Designing a nanobody against YdgT

The starting design is a 126-residue nanobody that sits with its CDR2 and CDR3 loops against a mostly helical surface of YdgT, a transcription modulator from Pantoea. Every structure and effect described here comes from computation rather than measurement.

Target sequence: MTAHDYLLKFRKVNNSDSLEKLFDHLNYSLTNDIEIINMYRAADHRRAELVSGGRLYDLGCVPKTVWRYVV

Starting binder: EVQLLESGGGEVQPGGSLRLSCAASGFTFSIAIMSWYRQAPGKQREWVSTIINTGIAAYAESVKGRFTISRDNAKNTLYLQMSSLRAEDTAVYYCAAGERFAYFDPSNGGGNFDYWGQGTLVTVKP

Modelled complex:
């Protein structure tokens, strides 16, 4: 699965608690290293979307200023 | 100020080995996503390998099994051990660093990484 595929999965949840539960499940279950990294990229992207009031960004297009609000 | 300084490049025979180093300063190395990219003359820069803070690593198919990425967080240094080198591995090799996983993109020559080294040349002789 690509990072975009994982982002679509993460976009099905709308709060940080649900996001982190899905992240923990995938992190436990995935064994392929590039899929793990792709999942991490998508989770990080979704964290930025959630702190931006739910605004959706294309992969790689999150403004640098948003990242200061991601814990 | 962030600095990435690559070293260890040089000329090598086919089938030979080289170890590249990237000395880093000016950021928190231990949490950074670290990558190697390379650019051959007349070609686009391409992803080689990435290692994240937990040690999970990924490799481009063209180098899988031949190259090993590693990091030493105590020394703020990234490594690339290259073996079974081929003529097509000839390129300038770049170290790249980012603080967010979302900056990494293996499909587009470097993604949105904030910090890049100046590169070290690897030449595999015919």
């Amino acid at each position: 699965m690509t990072a975009h595929d994982y982002l679509l999965k993460f976009r099905k949840v709308n709060n940080s608690d649900s996001l982190e539960k899905l992240f923990d499940h995938l992190n436990y279950s995935l064994t392929n290293d590039i899929e793990i990294i792709n999942m991490y990229r998508a989770a990080d992207h979704r964290r930025a979307e959630l702190v931006s009031g739910g605004r959706l960004y294309d992969l790689g297009c999150v403004p640098k200023t948003v990242w200061r609000y991601v814990v | 100020e962030v600095q990435l300084l690559e070293s260890g490049g040089g000329e090598v025979q086919p089938g030979g080995s080289l170890r590249l180093s990237c000395a880093a300063s000016g950021f928190t190395f231990s949490i950074a996503i670290m990558s190697w990219y390379r650019q051959a003359p007349g070609k686009q820069r391409e992803w080689v390998s990435t290692i994240i803070n937990t040690g999970i690593a990924a490799y481009a198919e063209s180098v899988k099994g031949r190259f090993t990425i590693s990091r030493d967080n105590a020394k703020n240094t990234l490594y690339l051990q290259m073996s079974s080198l081929r003529a097509e591995d000839t390129a300038v090799y770049y170290c790249a660093a980012g603080e967010r996983f979302a900056y990494f993109d293996p499909s587009n020559g470097g993604g949105n990484f904030d910090y890049w080294g100046q590169g070290t040349l690897v030449t595999v002789k015919p």

Numbering runs sequentially along each chain, not by an antibody scheme, and all mutations are in the binder. In CDR2, I52 and I56 together cover target D33, I36, I37 and Y40. In CDR3, residues 100 to 104 spread over target I37, Y40, R41, D44 and W67, while D105 and D114 form salt bridges with target R41 and K64. Each mutant is made from and compared with the reference, the best design so far.

The first mutant carries A57T, G98S and R100H. A57 grazes target D33 and I37, and G98 has no steady contact. R100 lies against target W67 and V70 and pairs with D44, but approaches the positive R47. When modeled, the combination appears to enhance binding. T57 and S98 make no steady contact, H100 keeps only target W67, and binder Y103 gains hydrogen bonds to target W67 and the V62 backbone. Less charge repulsion and a better seated Y103 may contribute, though no single mutation can be credited. This becomes the reference.

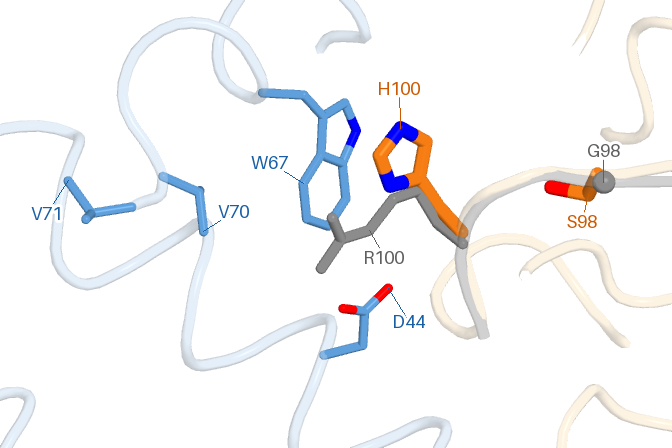
R100H and G98S near target D44, W67 and V70, with old side chains gray, new ones orange and target residues blue. The close-ups each come from a single predicted structure, whose polar contacts are dashed; the description keeps to bonds found in a majority of the models.

Next come I52L, A102D and D114S. I52 touches target I37 and Y40, A102 nestles against target D44, H45 and W67, and D114 pairs with target K64. Introduced together, they greatly impair predicted binding. No reliable pose emerges, but a carboxylate at 102 would plausibly crowd and repel target D44.

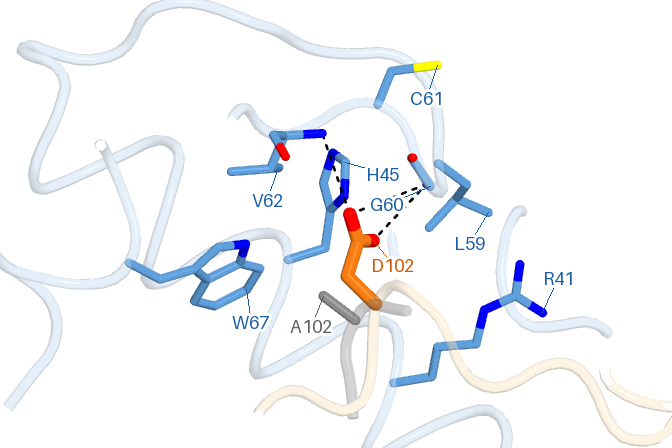
A102D among target R41, H45, V62 and W67.

I56E, F101R and Y103L alter three packing residues. I56 covers target D33, I36 and I37, F101 meets target Y40 and D44, and Y103 spans target G60, V62, K64 and W67. Carrying these mutations, the binder is predicted to bind far more weakly than the reference. Its placement is uncertain; new charges at packed positions and loss of the tyrosine could each be costly.

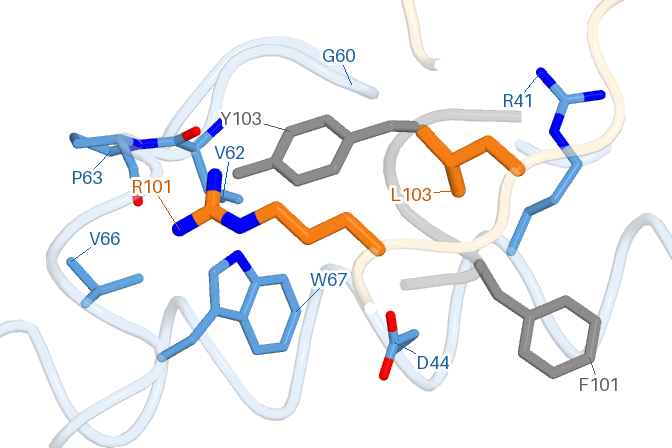
F101R and Y103L laid onto the reference pose, with target R41, D44, V62 and W67.

Of T28S, E99L and F104I, only the last changes a contact residue, which rests on target I37 and R41. The set appears to have essentially no effect on modeled binding. I104 keeps both contacts and the backbone hydrogen bond to target R41, suggesting that an aromatic ring is dispensable here. The reference stays.

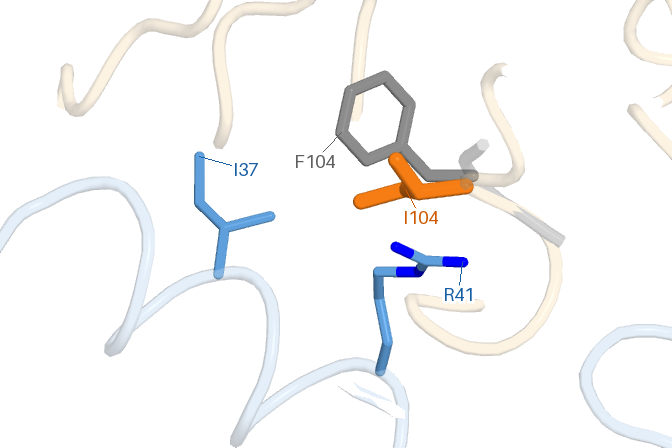
F104I beside target I37 and R41.

P106W replaces a proline that just brushes target R41. The change decreases predicted affinity. W106 reaches target I37, so the contacts do not explain the loss; perhaps proline helps shape the loop.

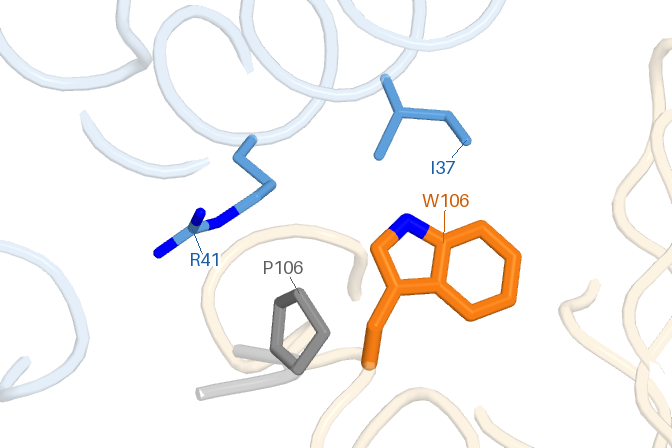
P106W with target I37 and R41.

T57E, D105I and D114S replace a threonine without steady contact and the partners of target R41 and K64. The computed consequence is much weaker binding. Both salt bridges vanish, as does the backbone hydrogen bond from binder N112 to target K64, and E57 skims the like-charged target D33. Poorer charge matching is the likely cause.

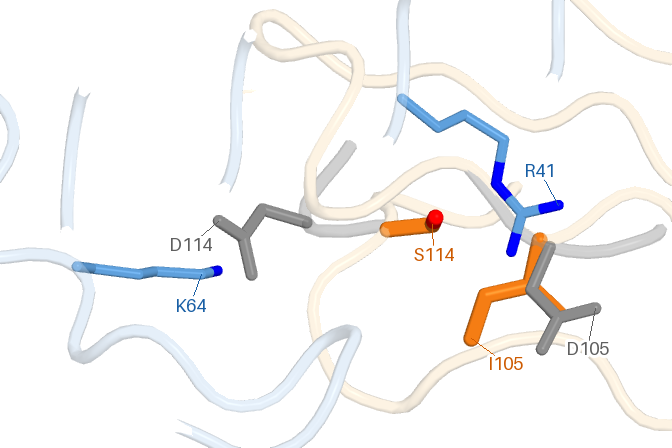
D105I and D114S with target R41 and K64.

I56Y, F101Q and P106D change residues lying by target I37, Y40 and R41, respectively. In the model, they appear to impair binding severely. No dependable pose explains why, though tyrosine may be too bulky at 56 and the loop may miss P106.

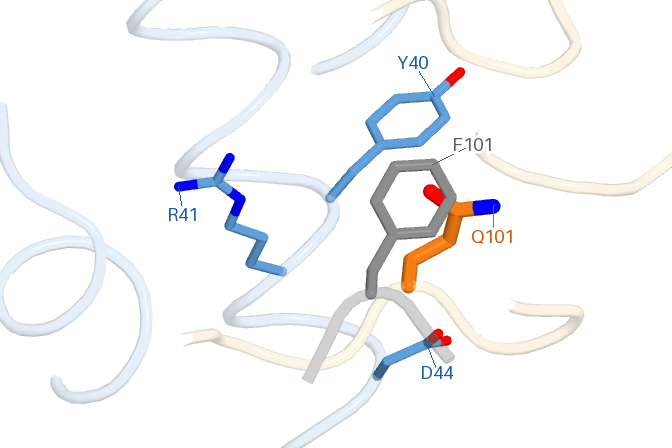
F101Q near target Y40, R41 and D44.

Consider I52V, A58S and Y103K. I52 spans target I37 and Y40, A58 grazes target I34 and I37, and Y103 hydrogen-bonds to target V62 and W67. When introduced, these mutations impair predicted binding. V52 retains only target I37 and K103 only target W67. Binder N112 and D114 lose their bonds to target K64, although H100 gains target V70. Lysine probably cannot replace the ring, and may repel target K64.

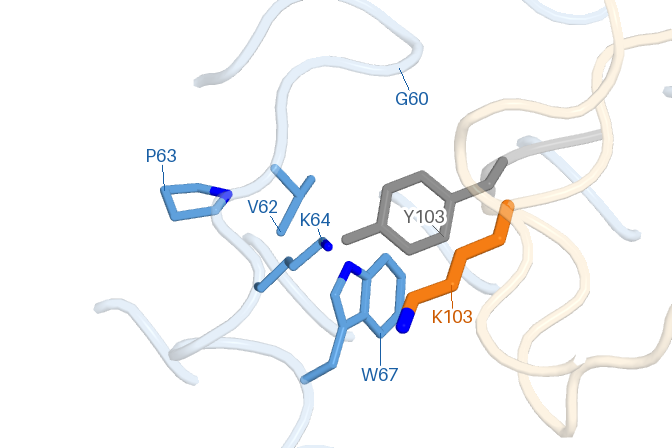
Y103K with target G60, V62, K64 and W67.

H100E, A102H and F104Q affect the middle of CDR3, where H100 touches target W67, A102 sits against target D44, and F104 covers target I37. With them, the binder is expected to bind far less well. It finds no convincing pose. An acid near target D44, bulk at 102 and polarity at 104 are all possible causes.

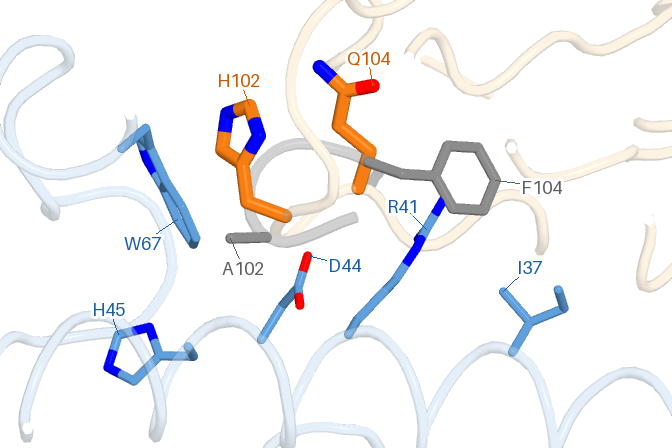
A102H and F104Q with target I37, R41, D44, H45 and W67.

H100N alone replaces the ring resting on target W67. It appears to impair computed binding. N100 still touches that tryptophan and F101 gains target R41, but A102 loses its contact with target H45 and its backbone hydrogen bond to target D44. Histidine may therefore help position its neighbors.

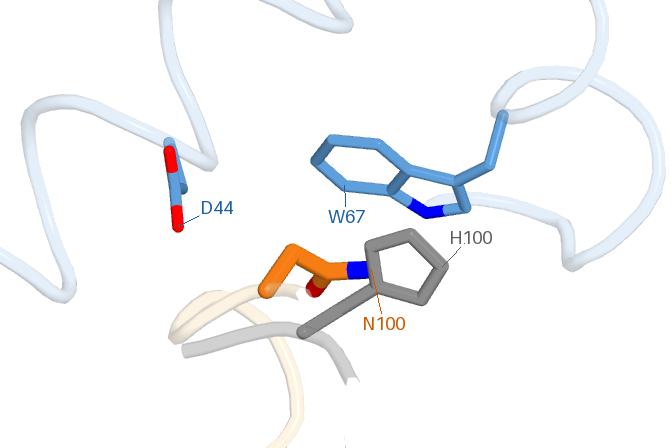
H100N beside target D44 and W67.

In I56L, T57R and Y103L, the old I56 reaches target I37, T57 has no steady partner, and Y103 lies along the target loop around V62. The changes sharply decrease predicted affinity. L56 loses target I37, R57 only brushes target D33, and L103 keeps just target W67. The bond from N112 to target K64 also goes. Hydrophobicity seems insufficient without matching shape and hydrogen bonds.

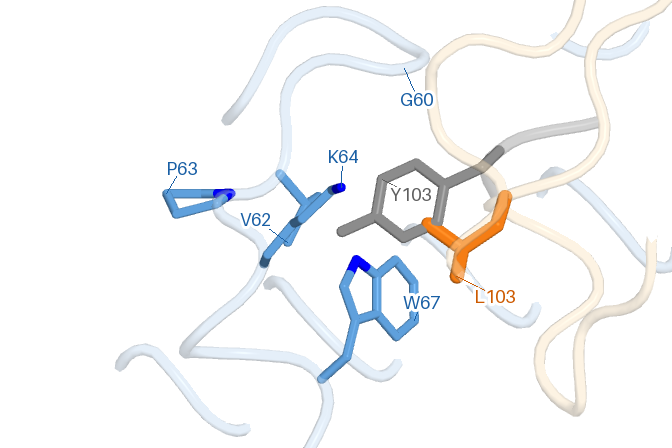
Y103L with target G60, V62, K64 and W67.

I52V, H100M and F101H replace two residues touching target Y40 and, at 100, one touching target W67. The predicted consequence is greatly weakened binding. Without a trustworthy pose, the contacts cannot assign a cause.

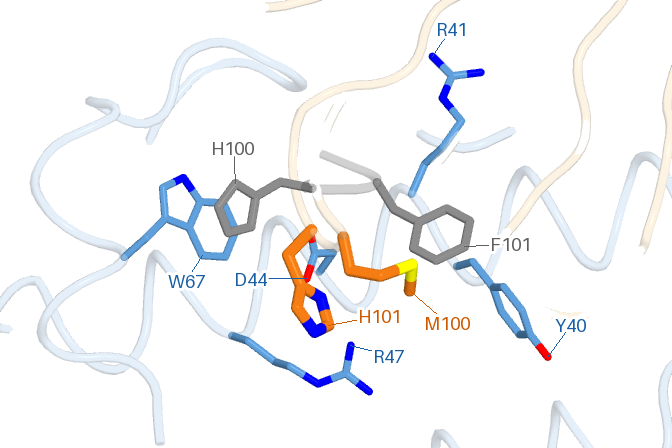
F101H and H100M laid onto the reference pose, with target Y40, D44 and W67.

F101P changes a residue that lies against target Y40 and D44 and hydrogen-bonds to the latter through its backbone. Modeled alone, it appears to enhance binding. P101 keeps only the packing against target D44, so contacts do not account for the gain. Proline may hold CDR3 in a suitable shape. This mutant becomes the reference.

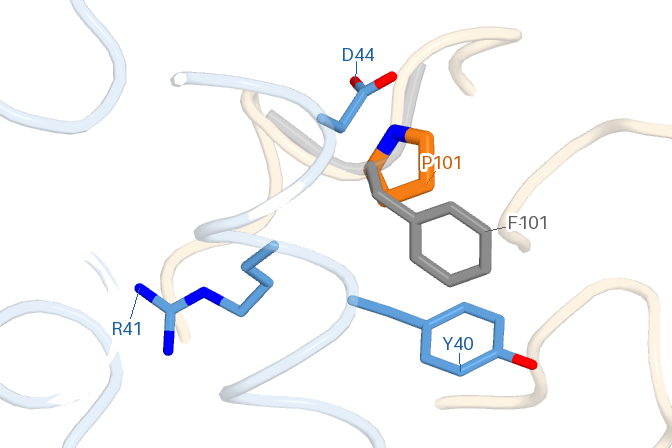
F101P near target Y40, R41 and D44.

Now take T54V, F113M and D114E. T54 grazes target Y40, while F113 brushes target K64 and D114 pairs with it. Introduced together, they improve predicted binding and are carried forward. V54 settles against target Y40, M113 has no steady contact, and E114 touches target K64 without a salt bridge. Y103 loses its contact with that lysine, and N112 its hydrogen bond. Nonpolar packing by valine may outweigh these losses, though it is not tested alone.

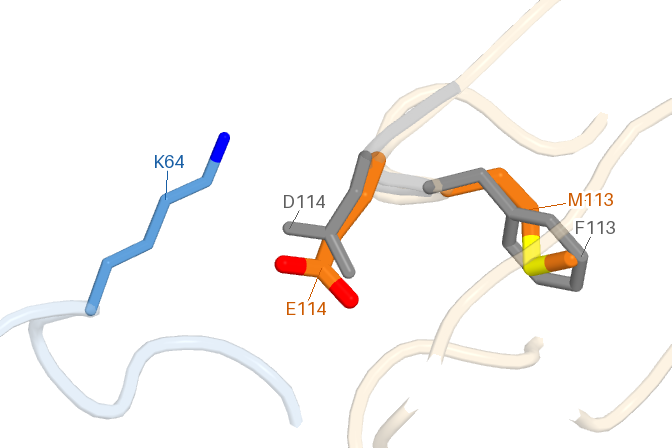
D114E and F113M with target K64.

N53I, P101F and D105N alter a glancing contact with target Y40, the proline on target D44 and the salt bridge to target R41. Carrying them, the binder has weaker predicted binding than the reference. F101 recovers its earlier contacts and Y103 regains target K64, but I53 has no steady contact and N105 scarcely reaches target R41. Losing both the proline and the charge pair probably matters.

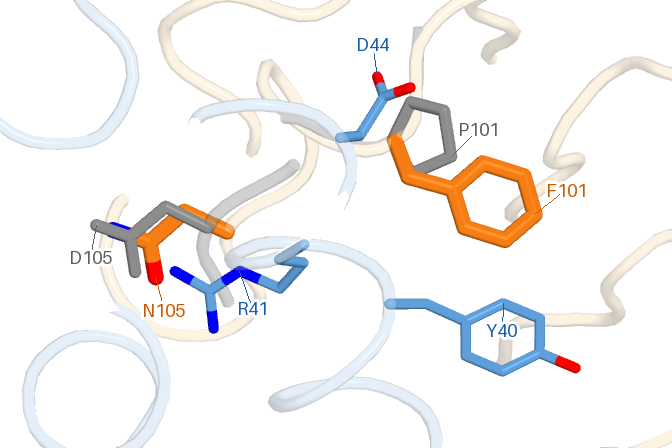
P101F and D105N with target Y40, R41 and D44.

P101F and D105N recur with Y103G, which removes the side chain lying on target G60, V62 and W67. This set appears to impair modeled binding severely. F101 contacts target Y40, R41 and D44, but G103 holds nothing steadily, the salt bridge at 105 is gone, and A102 loses its hydrogen bond to target D44. The steeper fall than in the preceding mutant points to the missing tyrosine, although position 53 also differs.

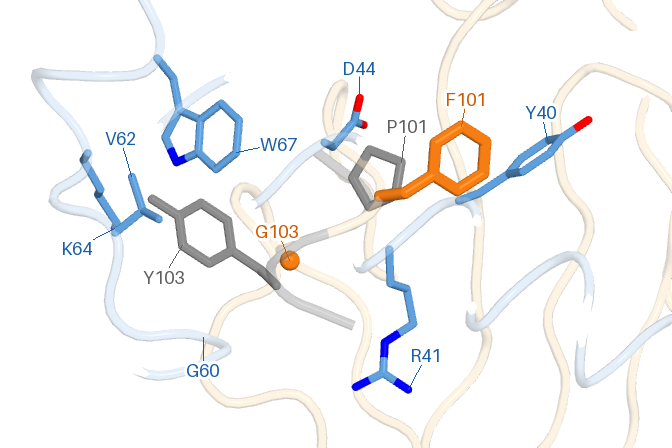
P101F and Y103G with target Y40, D44, V62 and W67.

The best design overall carries T54V, A57T, G98S, R100H, F101P, F113M and D114E. Its interface is modeled with confidence, and it is predicted to bind far better than the start.

Final binder: EVQLLESGGGEVQPGGSLRLSCAASGFTFSIAIMSWYRQAPGKQREWVSTIINVGITAYAESVKGRFTISRDNAKNTLYLQMSSLRAEDTAVYYCAASEHPAYFDPSNGGGNMEYWGQGTLVTVKP

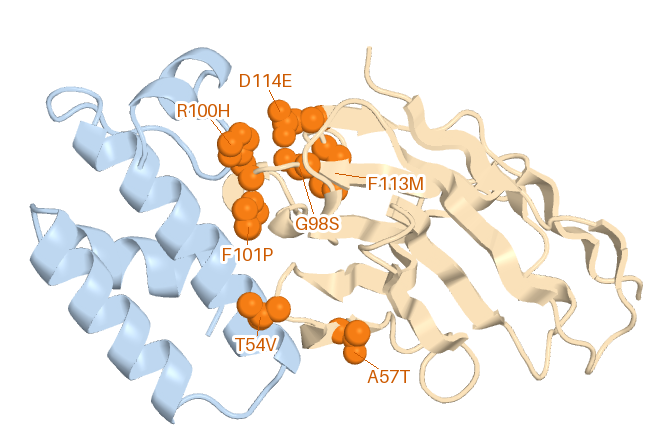
The final complex, with the target pale blue, the binder pale orange and side chains that differ from the start as orange spheres.

Against this target, the predictions favor branched nonpolar side chains in CDR2, with I52, V54 and I56 covering target I36, I37 and Y40. In CDR3 they favor histidine at 100 against target W67, proline at 101, a small alanine at 102 beside target D44 and H45, and tyrosine at 103 to hydrogen-bond with target W67 and the V62 backbone. Position 104 accepts phenylalanine or isoleucine over target I37, and acids at 105 and 114 suit target R41 and K64, although the latter salt bridge is not essential.

The predictions disfavor asparagine at 100 and tryptophan at 106. With less certainty, because the mutations come in groups, they also argue against bulk or charge at 102, replacing Y103, reshaping I52 or I56, and neutralizing D105.